# Editing an antibody Fv against a YCII-related domain-containing protein

Our target is a YCII-related domain-containing protein.

Target sequence: MAWFIKTETFRWPHSQLLPHLRAHHRWVERLRGEGVVISSGYLVDDESRPGGGGLLLLQAEDHAAAEALVRQDPMVLSGGVDWRLQGWKPAVGDLGVH

Starting Fv, with heavy (HC) and light (LC) chains each numbered sequentially: VH: EVQLVESGGGLVKPGGSLRLSCAASGFTLSDYVMHWVRQAPGKGLEWVSSIIWIVGLRYYADSVKGRFTISRDNSGNSLFLQMNSLRVEDTAVYYCARGTSYFENDELIILFGNWGQGTLVTVSS VL: QSVLTQTPSASGTPGQRVTISCSGSRSNIDENFVYWFQQFPGAAPQLLIYRADKRPSGVPARFSGSKSDTSASLAISGLRSEDEAHYYCAARDRSRNTTVFGGGTKVTVL

Modelled complex:
Amino acid sequence: MAWFIKTETFRWPHSQLLPHLRAHHRWVERLRGEGVVISSGYLVDDESRPGGGGLLLLQAEDHAAAEALVRQDPMVLSGGVDWRLQGWKPAVGDLGVH
Amino acid sequence: EVQLVESGGGLVKPGGSLRLSCAASGFTLSDYVMHWVRQAPGKGLEWVSSIIWIVGLRYYADSVKGRFTISRDNSGNSLFLQMNSLRVEDTAVYYCARGTSYFENDELIILFGNWGQGTLVTVSS
Amino acid sequence: QSVLTQTPSASGTPGQRVTISCSGSRSNIDENFVYWFQQFPGAAPQLLIYRADKRPSGVPARFSGSKSDTSASLAISGLRSEDEAHYYCAARDRSRNTTVFGGGTKVTVL
Repeated sequence: MAWFIKTETFRWPHSQLLPHLRAHHRWVERLRGEGVVISSGYLVDDESRPGGGGLLLLQAEDHAAAEALVRQDPMVLSGGVDWRLQGWKPAVGDLGVH
Repeated sequence: EVQLVESGGGLVKPGGSLRLSCAASGFTLSDYVMHWVRQAPGKGLEWVSSIIWIVGLRYYADSVKGRFTISRDNSGNSLFLQMNSLRVEDTAVYYCARGTSYFENDELIILFGNWGQGTLVTVSS
Repeated sequence: QSVLTQTPSASGTPGQRVTISCSGSRSNIDENFVYWFQQFPGAAPQLLIYRADKRPSGVPARFSGSKSDTSASLAISGLRSEDEAHYYCAARDRSRNTTVFGGGTKVTVL
């Protein structure tokens, strides 16, 4: 199992993304309930201003599996975000990400 | 109709191997979390292994780690449990089961709902 | 060595109420992903209660579930001879990231 980070930047106004954000949170909650190791959070700018984006942290067997899961994300399916998926290899520390 | 049918059980000596199969019908097996659960004679239920297909995540009970491998058949809609280095305490009926999840009235539902009939594994000298 | 603890047996006469207890921890029963299964001899377990207190379609209303803190209970009101079976609690366990089971309770109808 390996760690992956999906980051996204909002292309649409937050109000237009709200239904997709609700669907995204339900999707993450369901996956966590099934035993997937995944966490979702917001990205903000240096002044904590809205209009940033999101970060999804997950475990998957490989990049192809992580990408297959990420392409089911309601935020990605909306077309309202630009996103990228990168592997993350922990080197130092233990934040207990769940 | 959802059906799960286990097979591959039998009598084996300690240190031996068996491969269990679970044939699924009425659903696409790779869309669901799948489990193996066992029940020793006269004993309770013990979770053995699970697979979460979309991420390739496999979980094992400590009692079977390194000896058992859960896997899937991409073409046959079948779940497998490869059991190596079998011990007498592995003697049990082995069930496969389907996990599902959905929202009902804003409540998350996680079910452990559809079970096969089981297949008996006997490990004896 | 069951993760959840159940009393091994309970009994009653037809028409009585029987209650089965299941004791766990903050990593499992404290959440609402709690199940009860009914198992007749020679058969696979069948789901009786999910999410602590919900009944699947076809399960009689005389079966009810509840939980408080780290314990769960199954009640059988109006006990019938066909209720004689083994009953298992189960719960999703956060620390193990899987489902854990109780040791079972044999219900005898006298």

Every structure and every shift in binding we discuss is a computational prediction, unconfirmed by experiment.

## Trial 1

Let's begin with HC I54F, HC G56D and LC R92K. HC I54 rests against target A68 and L69, HC G56 grazes target M1 and E61, and LC R92 hydrogen-bonds to the target backbone at R32 and G33.

The variant underperforms in silico, so the start remains our parent sequence. HC F54 meets target Q72 instead, LC K92 makes no hydrogen bonds to the target, and HC V55 and Y59 lose theirs. The larger ring may displace the HC loop, and aspartate may repel target E61.

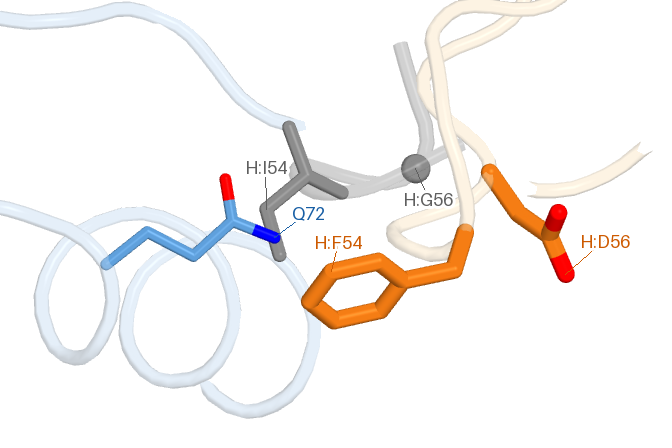
HC I54F and G56D with target Q72, the old binder overlaid on the new pose; old side chains are gray, new ones orange and target residues blue. The close-ups each come from a single predicted structure, whose polar contacts are dashed; the discussion ignores those that don't recur across predictions.

## Trial 2

Next come HC Y102Q, HC F103Y and LC R92E. HC Y102 brushes target R30, HC F103 lies against target R26 and E29, and LC R92 bonds to the target backbone.

We get a large predicted loss, with no reliable pose to inspect. One possible contributor is that glutamate cannot donate arginine's hydrogen bonds.

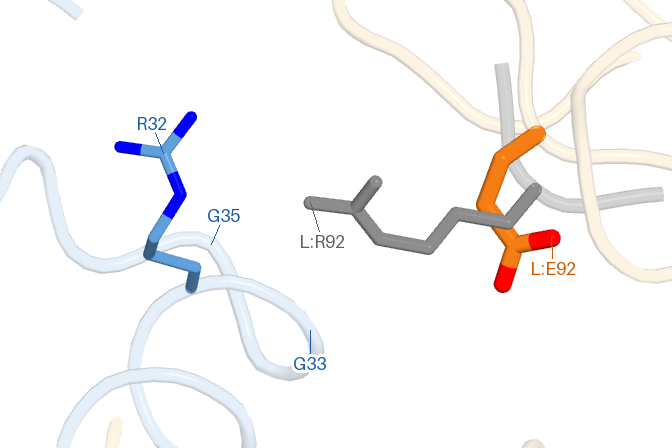
LC R92E overlaid on the parent sequence's pose, with target R32, G33 and G35.

## Trial 3

Now take HC G56R, Y102G and I110P. The first two positions only skim the target, while HC I110 sits against target G33.

This is far inferior by the score, and its placement is uncertain. Adding both glycine and proline may reshape CDR-H3, since one loosens a backbone and the other constrains it.

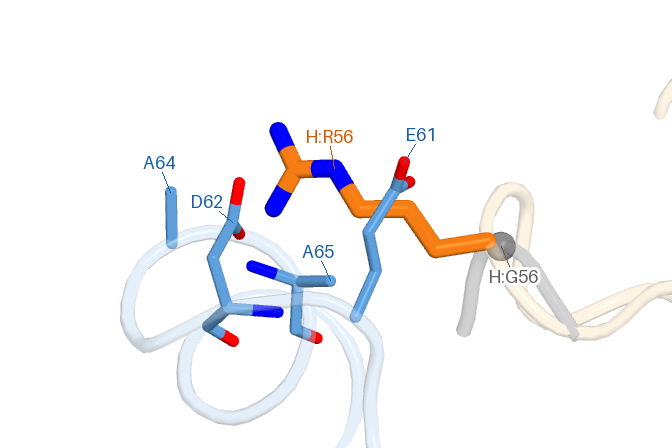
HC G56R superimposed on the parent sequence's pose, beside target E61, D62, A64 and A65.

## Trial 4

Consider HC I52V, W53K and L57N, all in CDR-H2. HC I52 touches target G35 and V36, HC W53 has no stable partner, and HC L57 touches target M1.

The result is a predicted gain, and this becomes the parent sequence. HC K53 lies against target L31 and forms a salt bridge with target E34, although the like-charged target R30 is close. HC N57 keeps target M1 and hydrogen-bonds to Q59, while HC V52 adds contact with target E34. The new polar pairings plausibly outweigh a lost salt bridge between HC D106 and target R22.

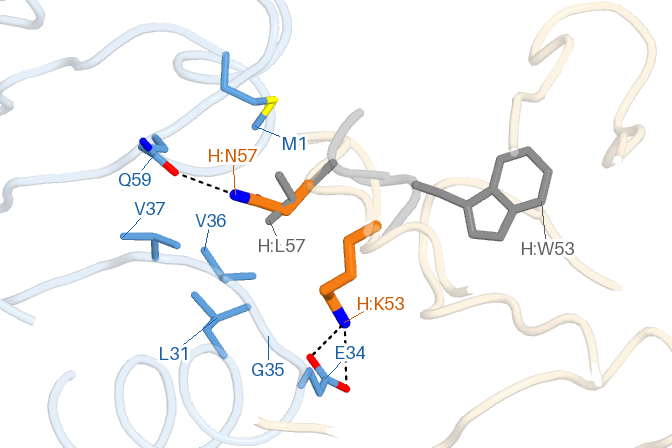
HC L57N and W53K among target M1, L31, E34 and Q59.

## Trial 5

From there we try HC N57L with LC R92W. HC N57 bonds to target Q59, and LC R92 now only grazes target G33.

The pair underperforms badly in silico and yields no dependable pose. Leucine cannot make asparagine's hydrogen bond, and tryptophan may be too bulky, but we cannot separate the effects.

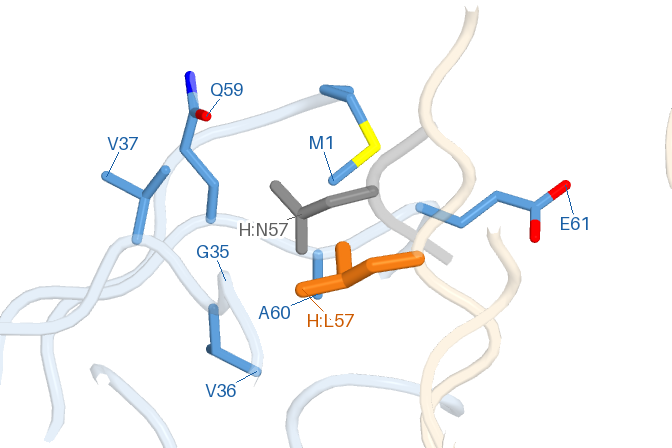
HC N57L near target M1, V36 and Q59.

## Trial 6

Here the edits are HC N57F, HC Y59G and LC R92Y. Alongside the positions we just saw, they change HC Y59, which rests on target G35 and bonds to its backbone.

The predicted loss is large, and the binding mode is unresolved. Both HC edits remove hydrogen-bonding side chains, which may loosen CDR-H2's hold.

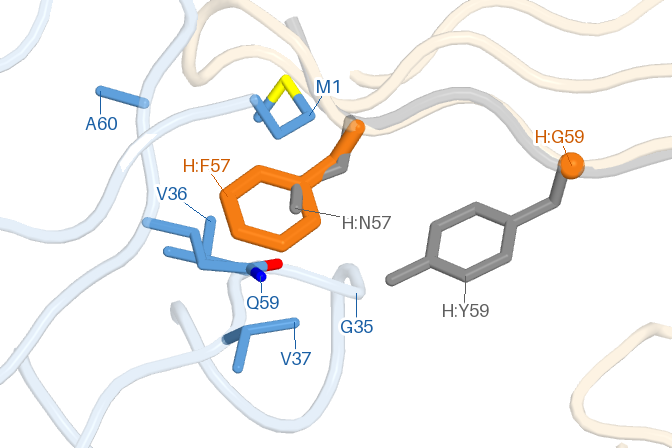
HC N57F and Y59G placed on the parent sequence's pose, with target M1, G35 and Q59.

## Trial 7

What about HC V52H, S101P and I110P? HC V52 contacts target E34 through V36, HC S101 touches target R30 and hydrogen-bonds to E34, and HC I110 meets target G33.

By the score, the variant is far inferior. Without a trustworthy pose, we can only suspect that the prolines distort CDR-H3 or that histidine crowds valine's place.

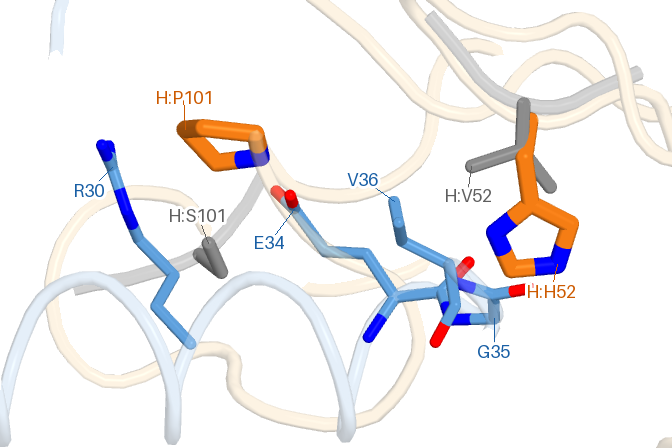
HC V52H and S101P overlaid on the parent sequence's pose, with target R30, E34, G35 and V36.

## Trial 8

We turn to HC Y59K, S101F and D106N. The existing residues bond to target G35, E34 and R26 respectively, the last through a salt bridge.

A large predicted loss follows, with no settled pose. Asparagine gives up the charge that suits target R26, and phenylalanine lacks the hydroxyl that suits target E34, so lost polar pairing is a reasonable guess.

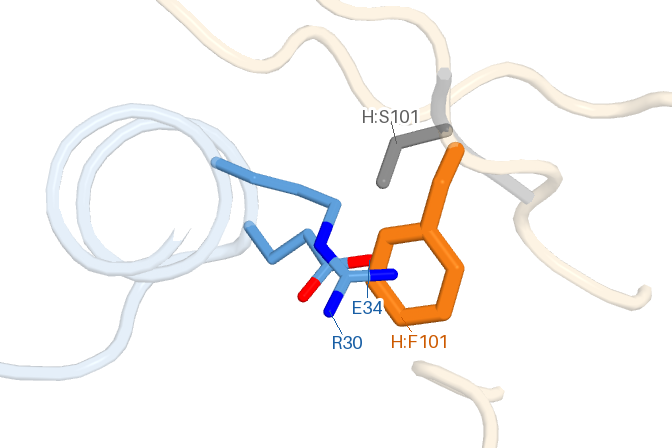
HC S101F superimposed on the parent sequence's pose, beside target R30 and E34.

## Trial 9

This trial combines HC G56S, HC I110L and LC R92A. HC G56 skims target M1 and E61; HC I110 rests on target G33, which LC R92 just reaches.

It underperforms by a wide margin in silico, and no reliable contacts tell us why. Perhaps the loop needs glycine's flexibility, or the fit depends on isoleucine's branching.

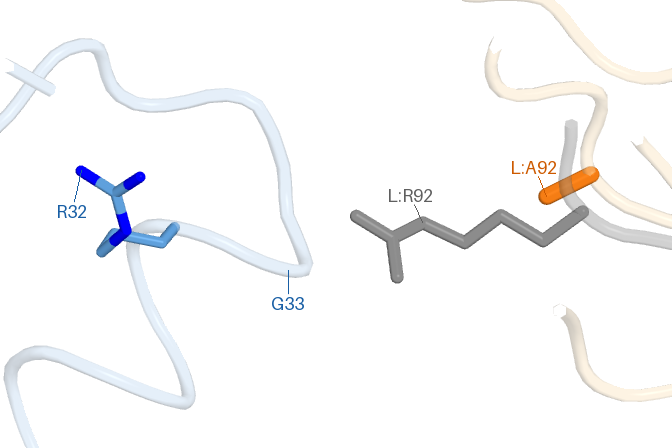
LC R92A placed on the parent sequence's pose, near target R32 and G33.

## Trial 10

Next are HC I54T, G56S and S101G. HC I54 lies against target A65 and A68, HC G56 makes only glancing contact, and HC S101 bonds to target E34.

The predicted loss is again large, leaving the pose uncertain. Threonine probably suits the nonpolar helix face less well, and glycine at HC 101 has no hydroxyl to offer.

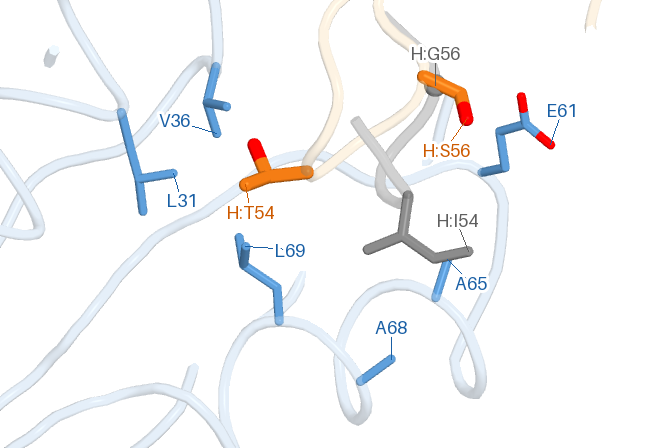
HC I54T and G56S overlaid on the parent sequence's pose, with target E61, A65, A68 and L69.

## Trial 11

Now we have HC L29D, HC N57L and LC N97R. Of these positions, only HC N57 consistently engages the target, at M1 and Q59.

The variant is inferior by the score. HC L57 touches target M1 and V36, and LC R97 reaches target V37. But the bond to target Q59 is gone, and HC V52 and K53 no longer nestle against target E34. The added contacts apparently fail to compensate.

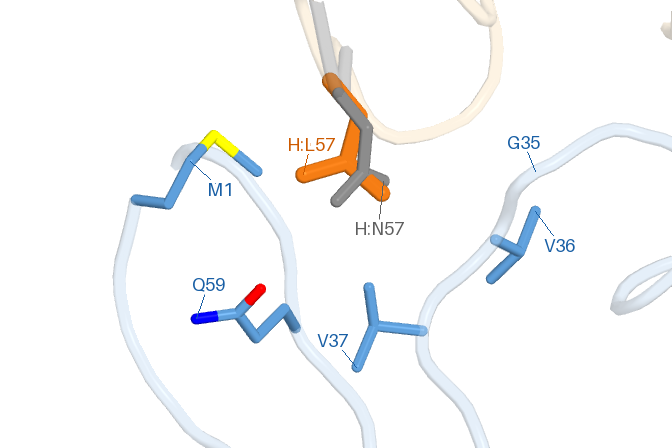
HC N57L with target M1, V36, V37 and Q59.

## Trial 12

Take HC E107R, LC I29L and LC P56R. Each lies in a CDR, and none of the old residues contacts the target steadily.

This variant outperforms in silico, and all three edits enter the parent sequence. The new residues make no steady contact either, so the interface doesn't explain the result. Loop shape or overall charge might be involved.

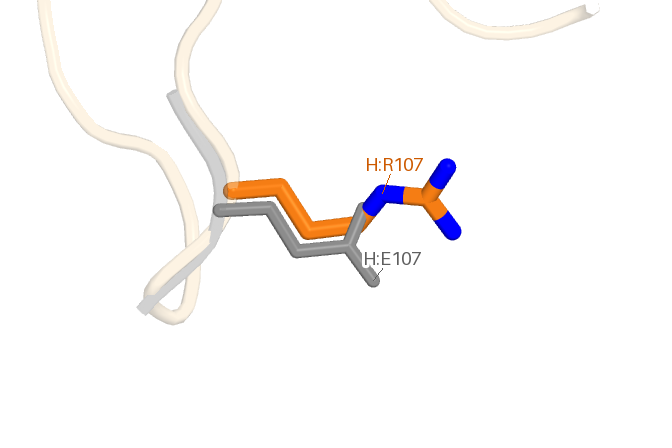
HC E107R, with no target residue near enough to draw.

## Trial 13

HC V52I, K53W and N57L restore the starting CDR-H2. HC V52 currently touches target G35 and V36, HC K53 pairs with target E34, and HC N57 bonds to target Q59.

We see a large predicted loss. HC I52 keeps valine's contacts, but HC W53 finds no stable partner, HC L57 offers only nonpolar contact, and HC I54 loses target A65. That supports a role for the salt bridge and hydrogen bond.

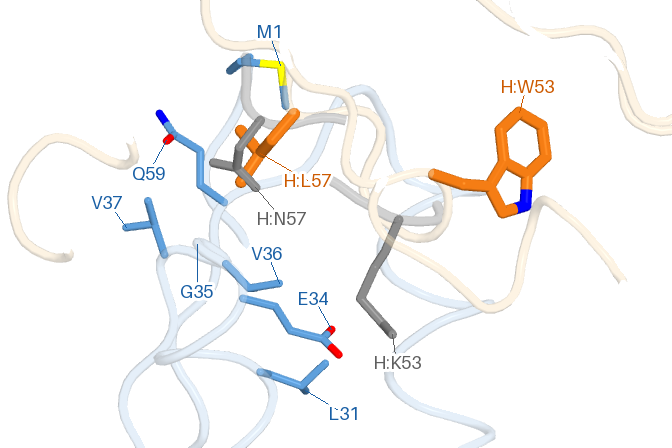
HC N57L and K53W among target M1, L31, E34 and Q59.

## Trial 14

Let's look at HC F103T, HC L108R and LC R92T. HC F103 covers target R26 and E29, HC L108 leans on target R30, and LC R92 bonds to the backbone of target G33.

In silico, this underperforms heavily. HC T103 merely brushes target R30, HC R108 shifts to target G33, and LC T92 disengages. The salt bridge from HC D106 to target R26 also disappears. The threonines are probably too short, and arginine may be unwelcome beside this arginine-rich helix.

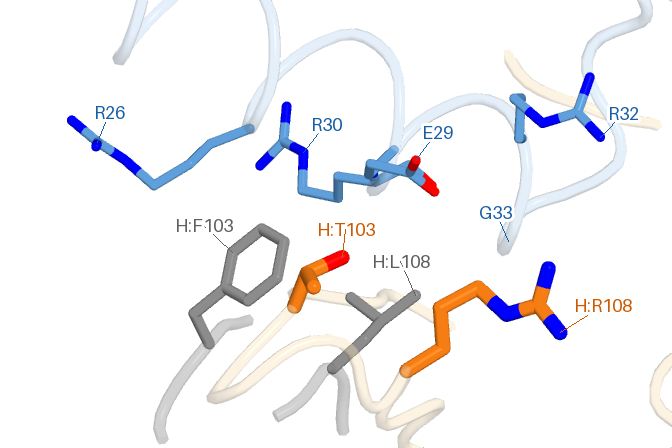
HC L108R and F103T beside target R26, E29, R30 and G33.

## Trial 15

Here HC K53W and N57L come with LC V34L. The HC residues pair with target E34 and Q59, while LC V34 has no lasting target contact.

The combination is far inferior by the score. Both polar pairings vanish and HC V52 loses target G35, though LC F33 picks up target G33. Keeping valine at HC 52 seems insufficient to offset those losses.

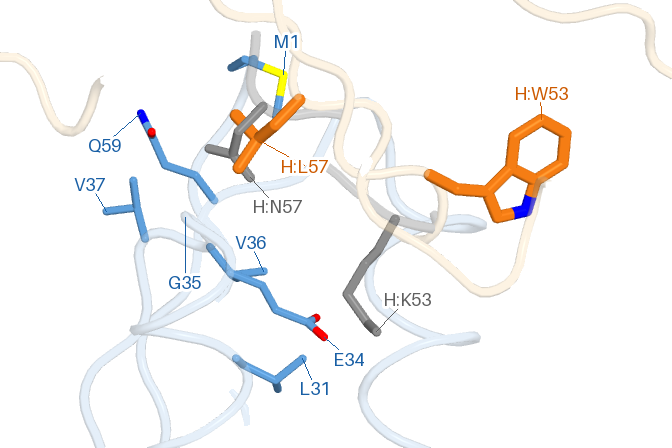
HC N57L and K53W near target M1, E34, G35 and Q59.

## Trial 16

Now pair HC F112L, in CDR-H3, with LC V34L, in CDR-L1. Neither existing residue has a steady partner on the target.

We get a predicted gain, and both edits join the parent sequence. Neither leucine engages the target, so contacts offer no explanation. They may adjust the packing beneath the loops.

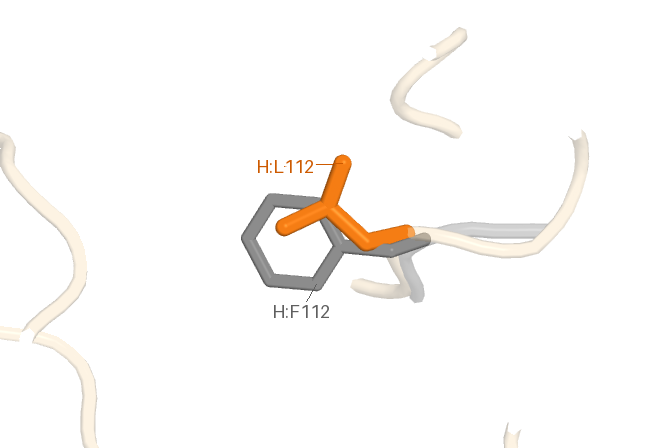
HC F112L, with no target residue close enough to show.

## Trial 17

Consider HC V52I, HC K53W and LC R56P. HC V52 touches target G35 and V36, HC K53 engages target L31 and E34, and LC R56 makes no consistent contact.

The predicted loss is large. HC W53 now lies against target R30, L31, E34 and L69, but the salt bridge is gone, as is the backbone hydrogen bond between HC S101 and target R30. Broader contact appears to be a poor substitute for those interactions.

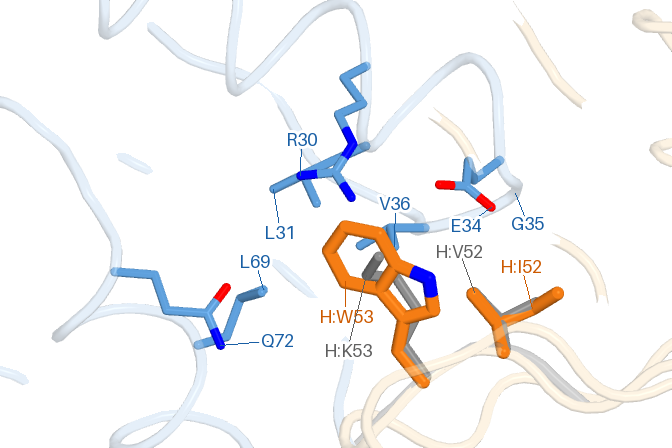
HC K53W and V52I with target R30, L31, E34 and L69.

## Trial 18

We apply HC V52I and K53W while keeping LC R56. Again, the valine starts against target G35 and V36, and the lysine against target L31 and E34.

This too is far inferior by the score, even though HC W53 fits against the same patch and hydrogen-bonds to target E34. Since HC I52 retains valine's contacts, the missing salt bridge is the likelier cause, though HC 53 is never edited alone.

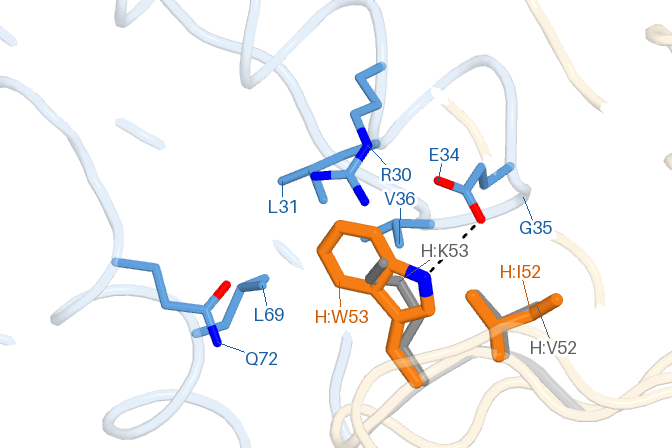
HC K53W and V52I beside target R30, E34, G35 and V36.

## What this target wants from a binder

Our best design comes from trial 16, and it far outperforms the start in silico, with a confidently predicted interface. It carries HC I52V, W53K, L57N, E107R and F112L, plus LC I29L, V34L and P56R.

Final sequence: VH: EVQLVESGGGLVKPGGSLRLSCAASGFTLSDYVMHWVRQAPGKGLEWVSSIVKIVGNRYYADSVKGRFTISRDNSGNSLFLQMNSLRVEDTAVYYCARGTSYFENDRLIILLGNWGQGTLVTVSS VL: QSVLTQTPSASGTPGQRVTISCSGSRSNLDENFLYWFQQFPGAAPQLLIYRADKRRSGVPARFSGSKSDTSASLAISGLRSEDEAHYYCAARDRSRNTTVFGGGTKVTVL

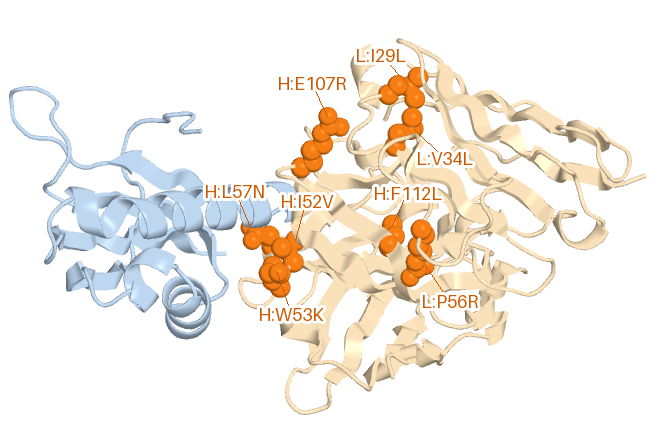
The final complex, with the target pale blue, the binder pale orange and side chains that differ from the start as orange spheres.

So what do the predictions favor? In CDR-H2, they favor matched polar partners: lysine at HC 53 for target E34, and asparagine at HC 57 for target Q59. Around them, the aliphatic HC V52, I54 and V55 cover target V36 and the helix face at A65, A68 and L69. HC Y59 bonds to the backbone of target G35, while HC R58 and framework R72 pair with target E61.

Along the target's other helix, the favored design keeps a small hydroxyl at HC 101 for target R30 and E34, an acid at HC 106 for target R26, and hydrophobic side chains at HC 103, 108 and 110. Arginine at LC 92 reaches the backbone of target G33. The retained edits outside the contact surface bring predicted gains as groups, for reasons we can't see.

The predictions disfavor variants that trade the polar partners for hydrophobic bulk, put proline into CDR-H3, or replace HC G56 or LC R92. Those edits always come with others, so each warning is an inference. On this target, the models favor pairing charges and hydrogen bonds over simply adding contact.